Q: The target is small ribosomal subunit protein bS20: MPSEKSERSSKRKQIRNRSIRSTTRTFIAKARSTIESGDQELASNTVKQAIKSLDKAAKRGVIHSNNAARRKSRLVKKLNSIPQ

The starting antibody Fv is: VH: QVQLVQSGAEVKKPGASVKVSCKASGYSILDNLLNWMRQAPGQGLEWMGWISAIYDVYTYADKFQGRVTFTLDTSISTAYMELSRLRSDDTAVYYCARKNKESGSFDYWGQGTLVTVSS VL: DVVMTQSPLSLPVTLGQPASISCRSSQSLLSSNGKNYLHWYLQKPGQSPQLLIYLASNRASGVPDRFSGSGSGTDFTLKISRVEAEDVGVYYCMQALKLPKTFGQGTKLEIK

Backbone model:
């Protein structure tokens, strides 16, 4: 029946969305931690990873594009504030 | 005192893989990015990438993407560089080096590992 | 990739004479923090490279004061005020501002 196929498809989407959200949180946490470590090169790499994950999440509709934009802006500002 | 000691010379045939080790002492390998370079005989230095021990983050130079893998065993303070599908132009001395956090320079280098790829 | 160009590639020098090595980058190495991410290394015969100068002009620990670095942006110079026998080897500049990190071709310093 169409409802069984539709239910399985909806469940797979929910599992995928939770995975994307969890992965994005992990990348953001790593970016923040590496910024605090003071190594600019390491932090820049992890911030790029976090931005890529935020963009993916926004493209997939997992988070709103305005939310993604605000989070990216905050990360870049923190990266630029690393003492030198 | 900071020291990086690498594994011994290797002779390989084309198509094989090689895994070079780099053991750190005198500092914690968790504290600094570890970089890999190589130098073909009679030629200059080429950067291959870096790995962070504590964050499991790495970067490979595009030239080596898909053939190189950096790994770590923090329990023995040892980094590894594995290069696969070897060809004769991979013959080189391979170096590990510690990146200084403040300057971004390579302030300590391993002694080098000669890898020879020949038929 | 940032291309690093050294000149000369071969540098025969008489003991006690000055030496000068040029390094040019295809892009500015001056960061927004006011620092030039250009480093100099010496590879003595049969040895690993060793750091000489970091951030264009700072001598690494244990490096004699006859070595000096200068320059900014795209043009950098390493100078040795009086060449000694132990200065023989290949000198490399390296940029560390952009990935991939790239080295100059090397300048082989020899005693005439």
């Amino acid at each position: 029946m169409p409802s069984e196929k539709s239910e399985r498809s909806s469940k797979r989407k929910q599992i995928r969305n939770r995975s994307i959200r969890s992965t994005t949180r992990t990348f953001i946490a790593k970016a923040r931690s590496t910024i605090e470590s003071g190594d600019q090169e390491l932090a820049s790499n992890t911030v790029k990873q976090a931005i890529k994950s935020l963009d993916k999440a926004a493209k997939r509709g997992v988070i709103h594009s305005n939310n993604a934009a605000r989070r990216k802006s905050r990360l870049v500002k923190k990266l630029n504030s690393i003492p030198q | 005192q900071v020291q990086l000691v690498q594994s011994g010379a290797e002779v390989k045939k084309p198509g094989a893989s090689v895994k070079v080790s780099c053991k750190a002492s005198g500092y914690s390998i968790l504290d600094n990015l570890l970089n890999w370079m190589r130098q073909a005989p009679g030629q200059g230095l080429e950067w291959m990438g870096w790995i962070s021990a504590i964050y499991d983050v790495y970067t490979y130079a595009d030239k080596f993407q898909g053939r190189v893998t950096f790994t770590l065993d923090t329990s023995i303070s040892t980094a590894y560089m594995e290069l696969s599908r070897l060809r004769s132009d991979d013959t080189a001395v391979y170096y590990c080096a510690r990146k200084n956090k403040e300057s971004g320079s390579f302030d300590y280098w391993g002694q080098g590992t000669l890898v020879t790829v020949s038929s | 990739d940032v291309v690093m160009t050294q000149s000369p590639l071969s540098l025969p020098v008489t003991l006690g004479q000055p030496a000068s090595i040029s390094c040019r980058s295809s892009q500015s190495l001056l960061s927004s923090n006011g620092k030039n991410y250009l480093h100099w290394y010496l590879q003595k015969p049969g040895q690993s490279p060793q750091l000489l100068i970091y951030l264009a002009s700072n001598r690494a620990s244990g490096v004699p004061d006859r070595f000096s670095g200068s320059g900014s942006g795209t043009d950098f110079t390493l100078k040795i005020s009086r060449v000694e026998a132990e200065d023989v080897g290949v000198y490399y500049c390296m940029q560390a501002l952009k990935l991939p990190k790239t080295f100059g071709q090397g300048t082989k310093l020899e005693i005439k």

A: All structures and effects on binding described here are computed predictions, not laboratory measurements.

Q: Numbering each chain sequentially, what does heavy Leu33Ala do?

A: It ranks far lower than the start. This CDR-H1 leucine rests against target Glu41 and Leu42, and with alanine the antibody cannot be placed reliably. A methyl group is probably too short to fill that space.

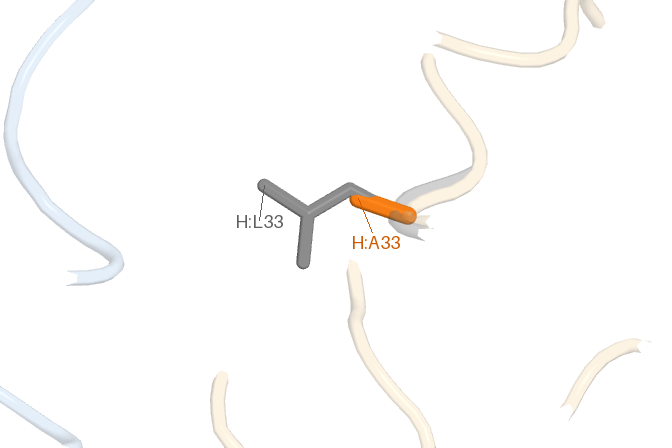
Heavy Leu33Ala, with the old side chain gray and the new one orange; target residues, blue when drawn, are out of range here. The close-ups each come from a single predicted structure, whose polar contacts are dashed; some don't hold up in repeat predictions, and the text doesn't count them.

Q: What about heavy Asp56Glu?

A: The rank is about the same. The CDR-H2 aspartate only grazes target Lys30, and the longer glutamate finds no lasting contact, so little is at stake.

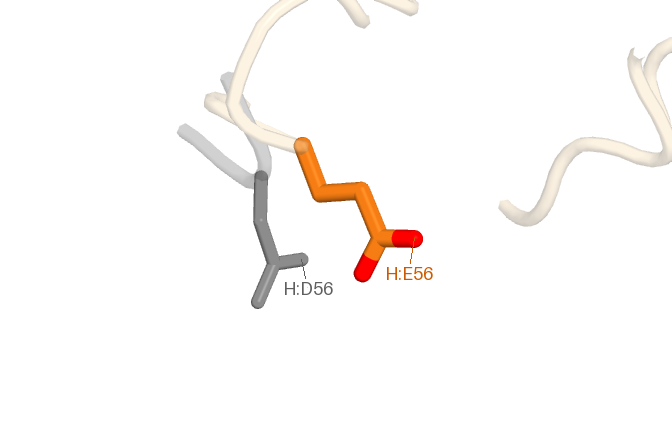
Heavy Asp56Glu, with no target residue near enough to draw.

Q: And light Leu99Thr?

A: The predicted effect is neutral. Threonine gives up this CDR-L3 leucine's marginal contact with target Glu41. The start remains the parent sequence.

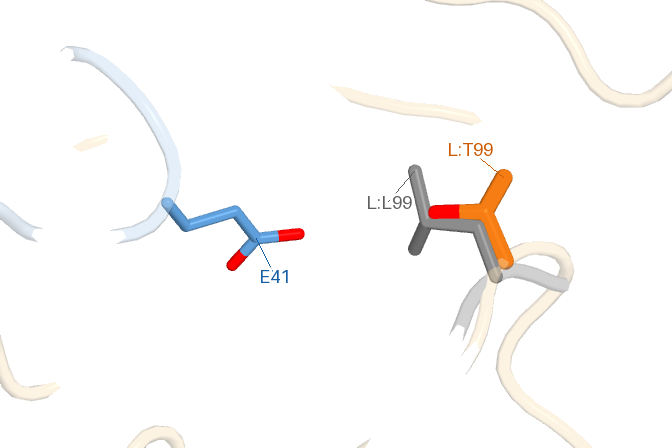
Light Leu99Thr beside target Glu41.

Q: How does heavy Gly104Arg fare?

A: It ranks higher and becomes the parent sequence. Glycine in CDR-H3 makes no stable contact, whereas arginine hydrogen-bonds to target Gln40 and lies against Glu41. Its reach and positive charge plausibly suit this acidic stretch.

Elsewhere, the heavy Asp56 backbone gains a hydrogen bond to target Lys30, and heavy Lys101 gains one to the backbone of target Ser37. In exchange, target Glu41 loses its contact with heavy Leu33 and its hydrogen bond with heavy Trp50, and heavy Val57 leaves target Lys30.

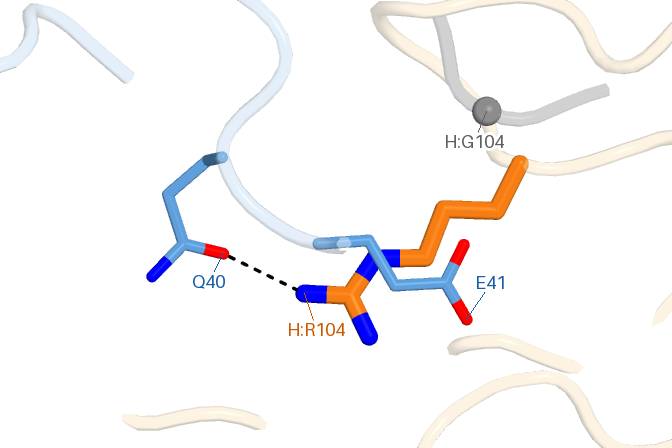
Heavy Gly104Arg with target Gln40 and Glu41.

Q: What happens with light Leu99Arg?

A: The predicted effect is negative. In the parent sequence, leucine now sits against target Asn45, which arginine only brushes. Heavy Trp50 loses contact with target Glu41, and the new hydrogen bonds to target Lys30 and Ser37 disappear. Heavy Leu33 and Val57 pick up contacts, but the long, charged side chain seems to unsettle the fit.

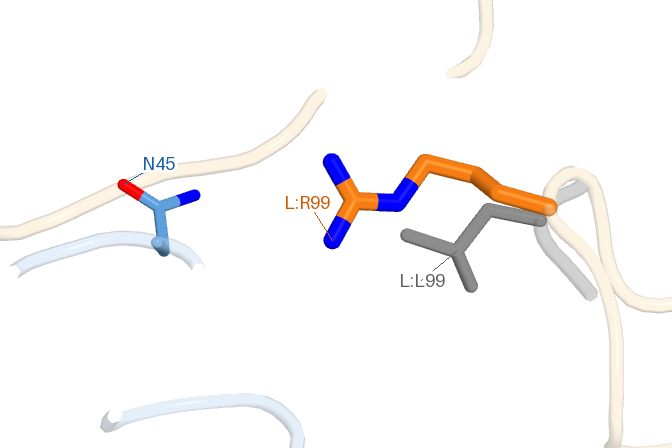
Light Leu99Arg with target Asn45.

Q: And light Ala96Leu?

A: This candidate ranks far lower. The CDR-L3 alanine just reaches target Glu41, and leucine leaves no dependable model of the complex. Nonpolar bulk may fit poorly beside that carboxylate.

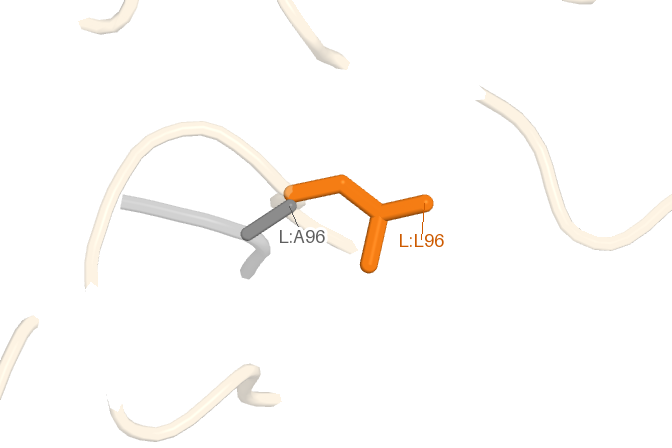
Light Ala96Leu, with no target residue in drawing range.

Q: What does light Ala96Lys do?

A: It ranks lower than the parent sequence. Lysine forms a salt bridge with target Glu41, and some starting contacts return, but hydrogen bonds to target Lys30, Ser37 and Gln40 are lost. Both replacements suggest that this position needs a small residue, with a complementary charge only partly offsetting extra bulk.

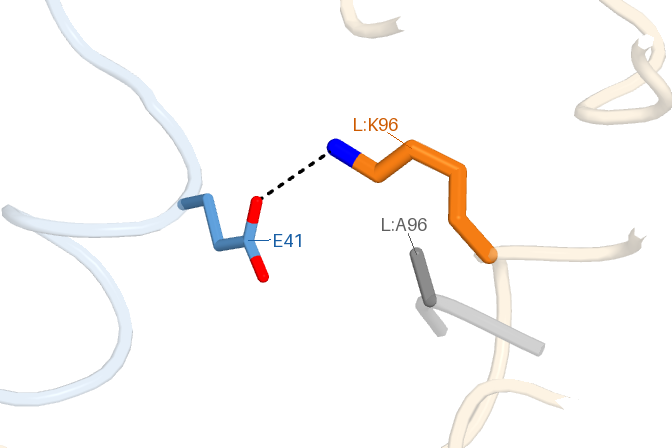
Light Ala96Lys beside target Glu41.

Q: How about heavy Lys99Met?

A: The predicted effect is strongly negative. This CDR-H3 lysine forms salt bridges with target Asp39 and Glu41. Methionine is similar in length but uncharged, and yields no trustworthy binding arrangement, which points to the charge as essential.

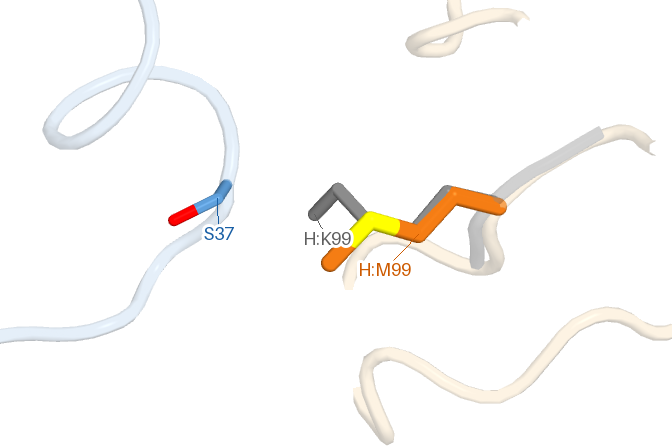
Heavy Lys99Met with target Ser37.

Q: And light Lys35His?

A: The rank hardly moves. The CDR-L1 lysine only skims target Gln84, and histidine holds no contact, as might be expected at the rim of an interface.

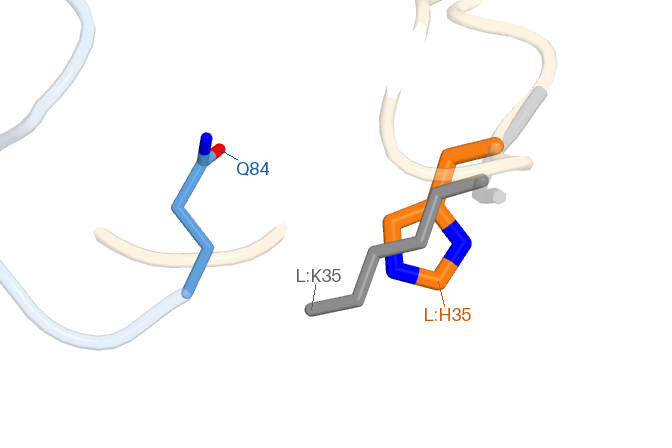
Light Lys35His near target Gln84.

Q: What comes of heavy Lys99Arg?

A: The predicted effect is positive, and the change joins heavy Gly104Arg in the parent sequence. Arginine keeps both salt bridges, to target Asp39 and Glu41, though lysine's packing against Glu41 goes. Its broad guanidinium group may span the two carboxylates with better geometry.

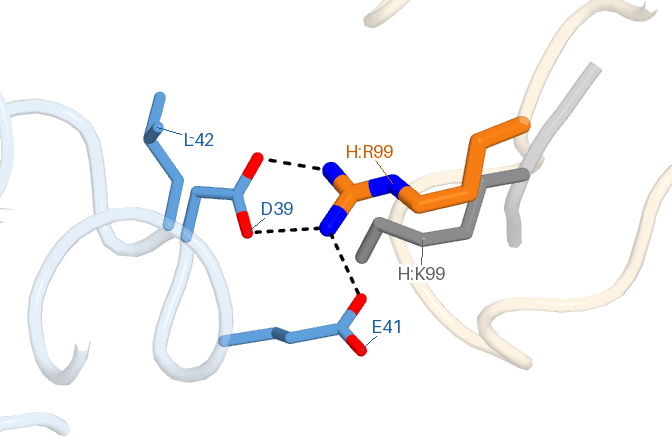
Heavy Lys99Arg with target Asp39, Glu41 and Leu42.

Q: What about light Lys98Glu?

A: It ranks level with the parent sequence. Neither side chain at this CDR-L3 position engages the target consistently, which probably explains why reversing the charge is tolerated.

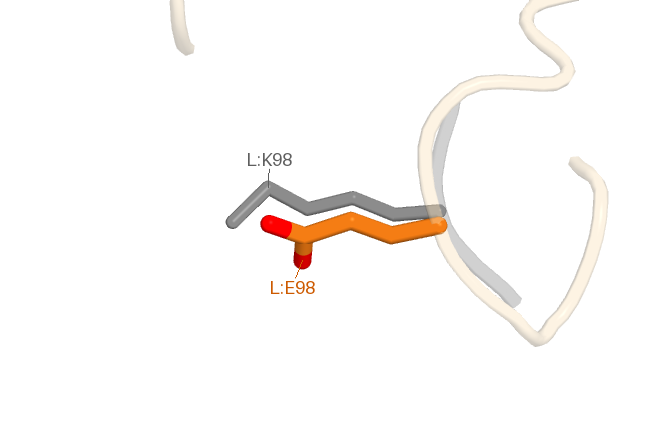
Light Lys98Glu, with no target residue close enough to show.

Q: And light Ser32Tyr?

A: The predicted effect is negligible. Serine in CDR-L1 makes glancing contact with target Gln84, and the much larger tyrosine finds nothing to settle against.

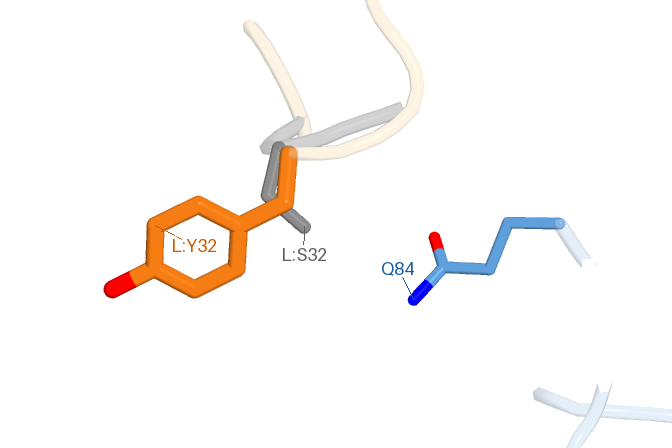
Light Ser32Tyr near target Gln84.

Q: How does heavy Arg104Glu compare?

A: It ranks lower, so arginine stays. Glutamate loses the hydrogen bond to target Gln40 and the contact with Glu41. Heavy Leu33 also parts from target Leu42, and heavy Trp50 from target Glu41. The acidic patch likely repels another negative charge.

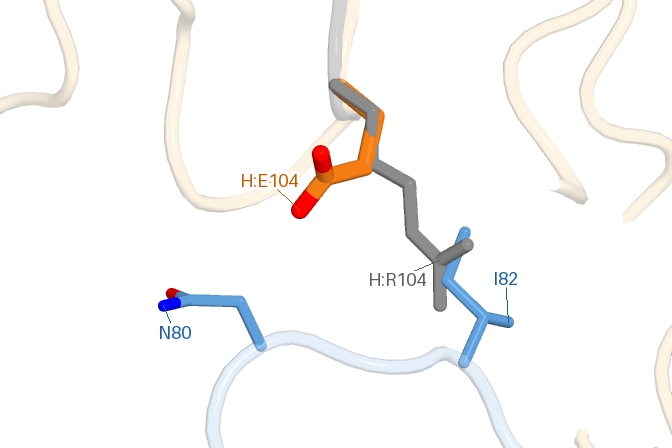
Heavy Arg104Glu with target Asn80 and Ile82.

Q: What does heavy Ile54Lys do?

A: This candidate ranks higher and is carried forward as the parent sequence. Neither isoleucine nor lysine at this CDR-H2 position keeps in touch with the target, so the contacts do not explain the gain.

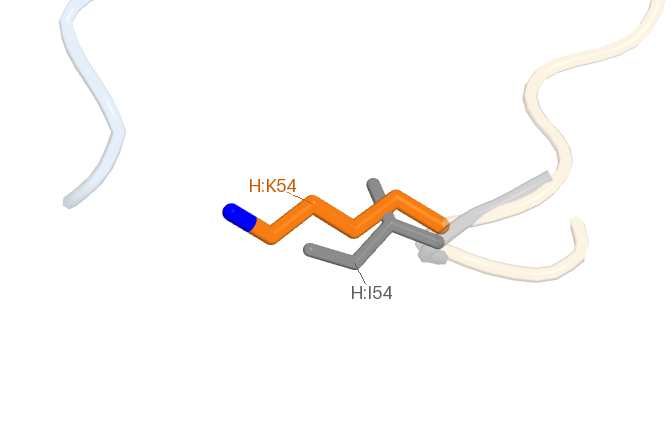
Heavy Ile54Lys, with no target residue near enough to draw.

Q: And heavy Ser52Tyr?

A: Here the predicted effect is negative. Tyrosine touches target Leu42 just as the CDR-H2 serine does, but heavy Leu33 and Trp50 lose their hold on that leucine, and heavy Val57 loses target Thr46. Light Asn33 gains a hydrogen bond to target Gln84, apparently too little to compensate. The ring probably crowds its neighbors away.

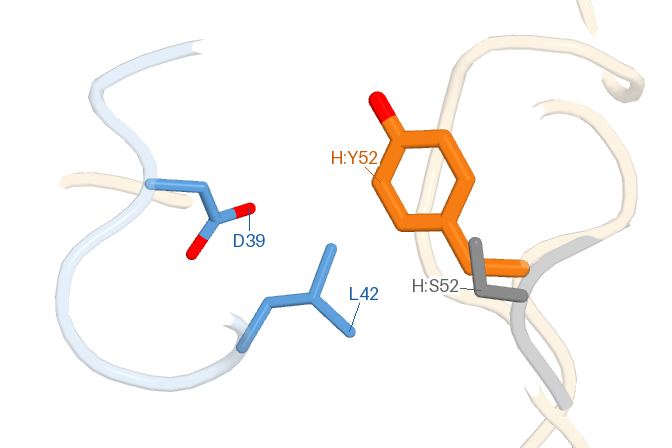
Heavy Ser52Tyr with target Asp39 and Leu42.

Q: What happens with heavy Asp56Ser?

A: The rank is essentially unchanged. In the current parent sequence, aspartate makes both a salt bridge and a backbone hydrogen bond with target Lys30. Serine keeps only the backbone bond, suggesting that the salt bridge adds little.

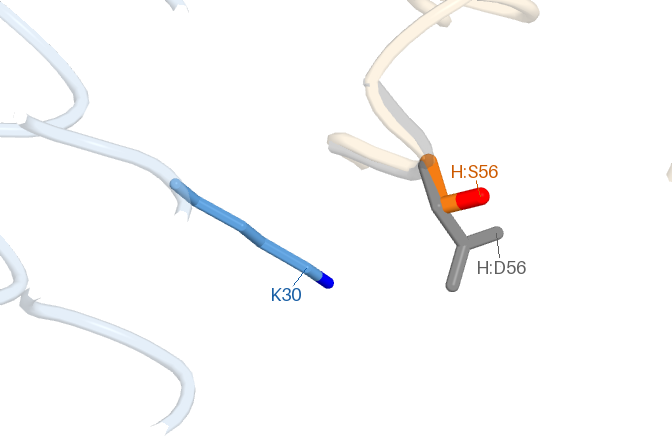
Heavy Asp56Ser beside target Lys30.

Q: And with heavy Asp56Leu?

A: The predicted effect is again neutral, and aspartate stays. Leucine also drops the salt bridge and keeps the backbone bond to target Lys30, while light Asn33 gains a hydrogen bond to target Gln84. A contact made through the backbone may be why such different side chains serve equally.

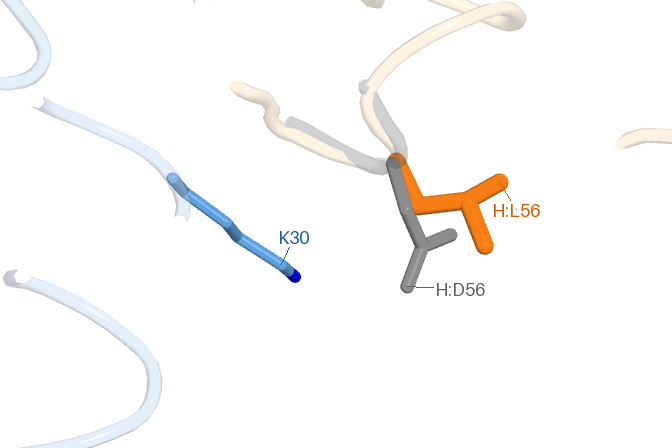
Heavy Asp56Leu beside target Lys30.

Q: How does light Leu99Ile fare?

A: It ranks about the same and is not kept. Isoleucine, similar in size and equally nonpolar, takes over leucine's contact with target Asn45. Heavy Thr59 loses a hydrogen bond to target Gln49 at no evident cost.

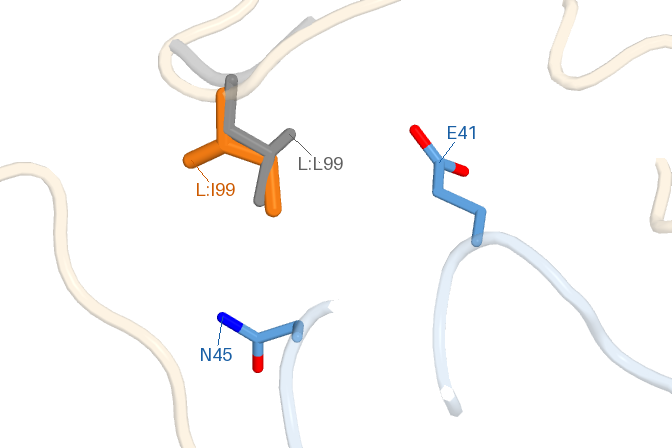
Light Leu99Ile with target Glu41 and Asn45.

Q: Which candidate ranks highest overall?

A: The one with heavy Ile54Lys + Lys99Arg + Gly104Arg ranks far higher than the start, and its interface is predicted with confidence. Its sequence is: VH: QVQLVQSGAEVKKPGASVKVSCKASGYSILDNLLNWMRQAPGQGLEWMGWISAKYDVYTYADKFQGRVTFTLDTSISTAYMELSRLRSDDTAVYYCARRNKESRSFDYWGQGTLVTVSS VL: DVVMTQSPLSLPVTLGQPASISCRSSQSLLSSNGKNYLHWYLQKPGQSPQLLIYLASNRASGVPDRFSGSGSGTDFTLKISRVEAEDVGVYYCMQALKLPKTFGQGTKLEIK

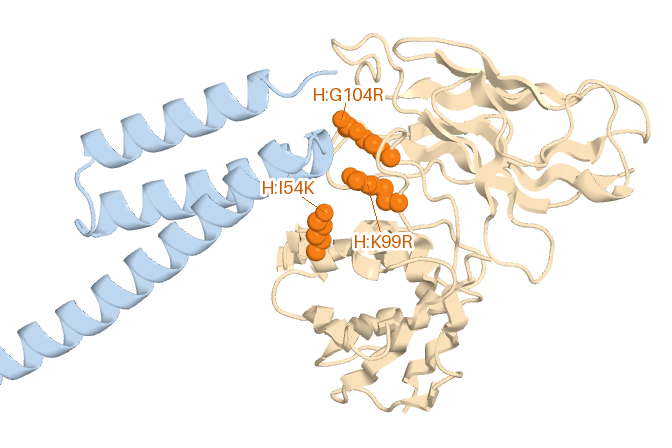
The whole final complex, with the target pale blue, the binder pale orange and the side chains that differ from the start as orange spheres.

Q: What does this target want from a binder?

A: The predictions favor positive charge around target Asp39, Gln40 and Glu41. Arginine is the preferred residue among those tried at heavy 99 and 104, supported by light Lys101, which pairs with target Glu41, and heavy Lys101, which reaches the backbone of target Ser37. They also favor a largely nonpolar and aromatic cradle for target Leu42, formed by heavy Leu33, Trp50, Tyr55 and Val57 together with the small heavy Ser52. Heavy Thr59 and the backbone of heavy 56 add hydrogen bonds, and lysine is favored at heavy 54 for no clear structural reason.

The changes to avoid are removing the charge at heavy 99, reversing it at heavy 104, shrinking heavy 33, enlarging heavy 52 or light 96, and placing arginine at light 99. Heavy 56 and light 32, 35 and 98 tolerate the replacements tried, with no predicted gain in binding.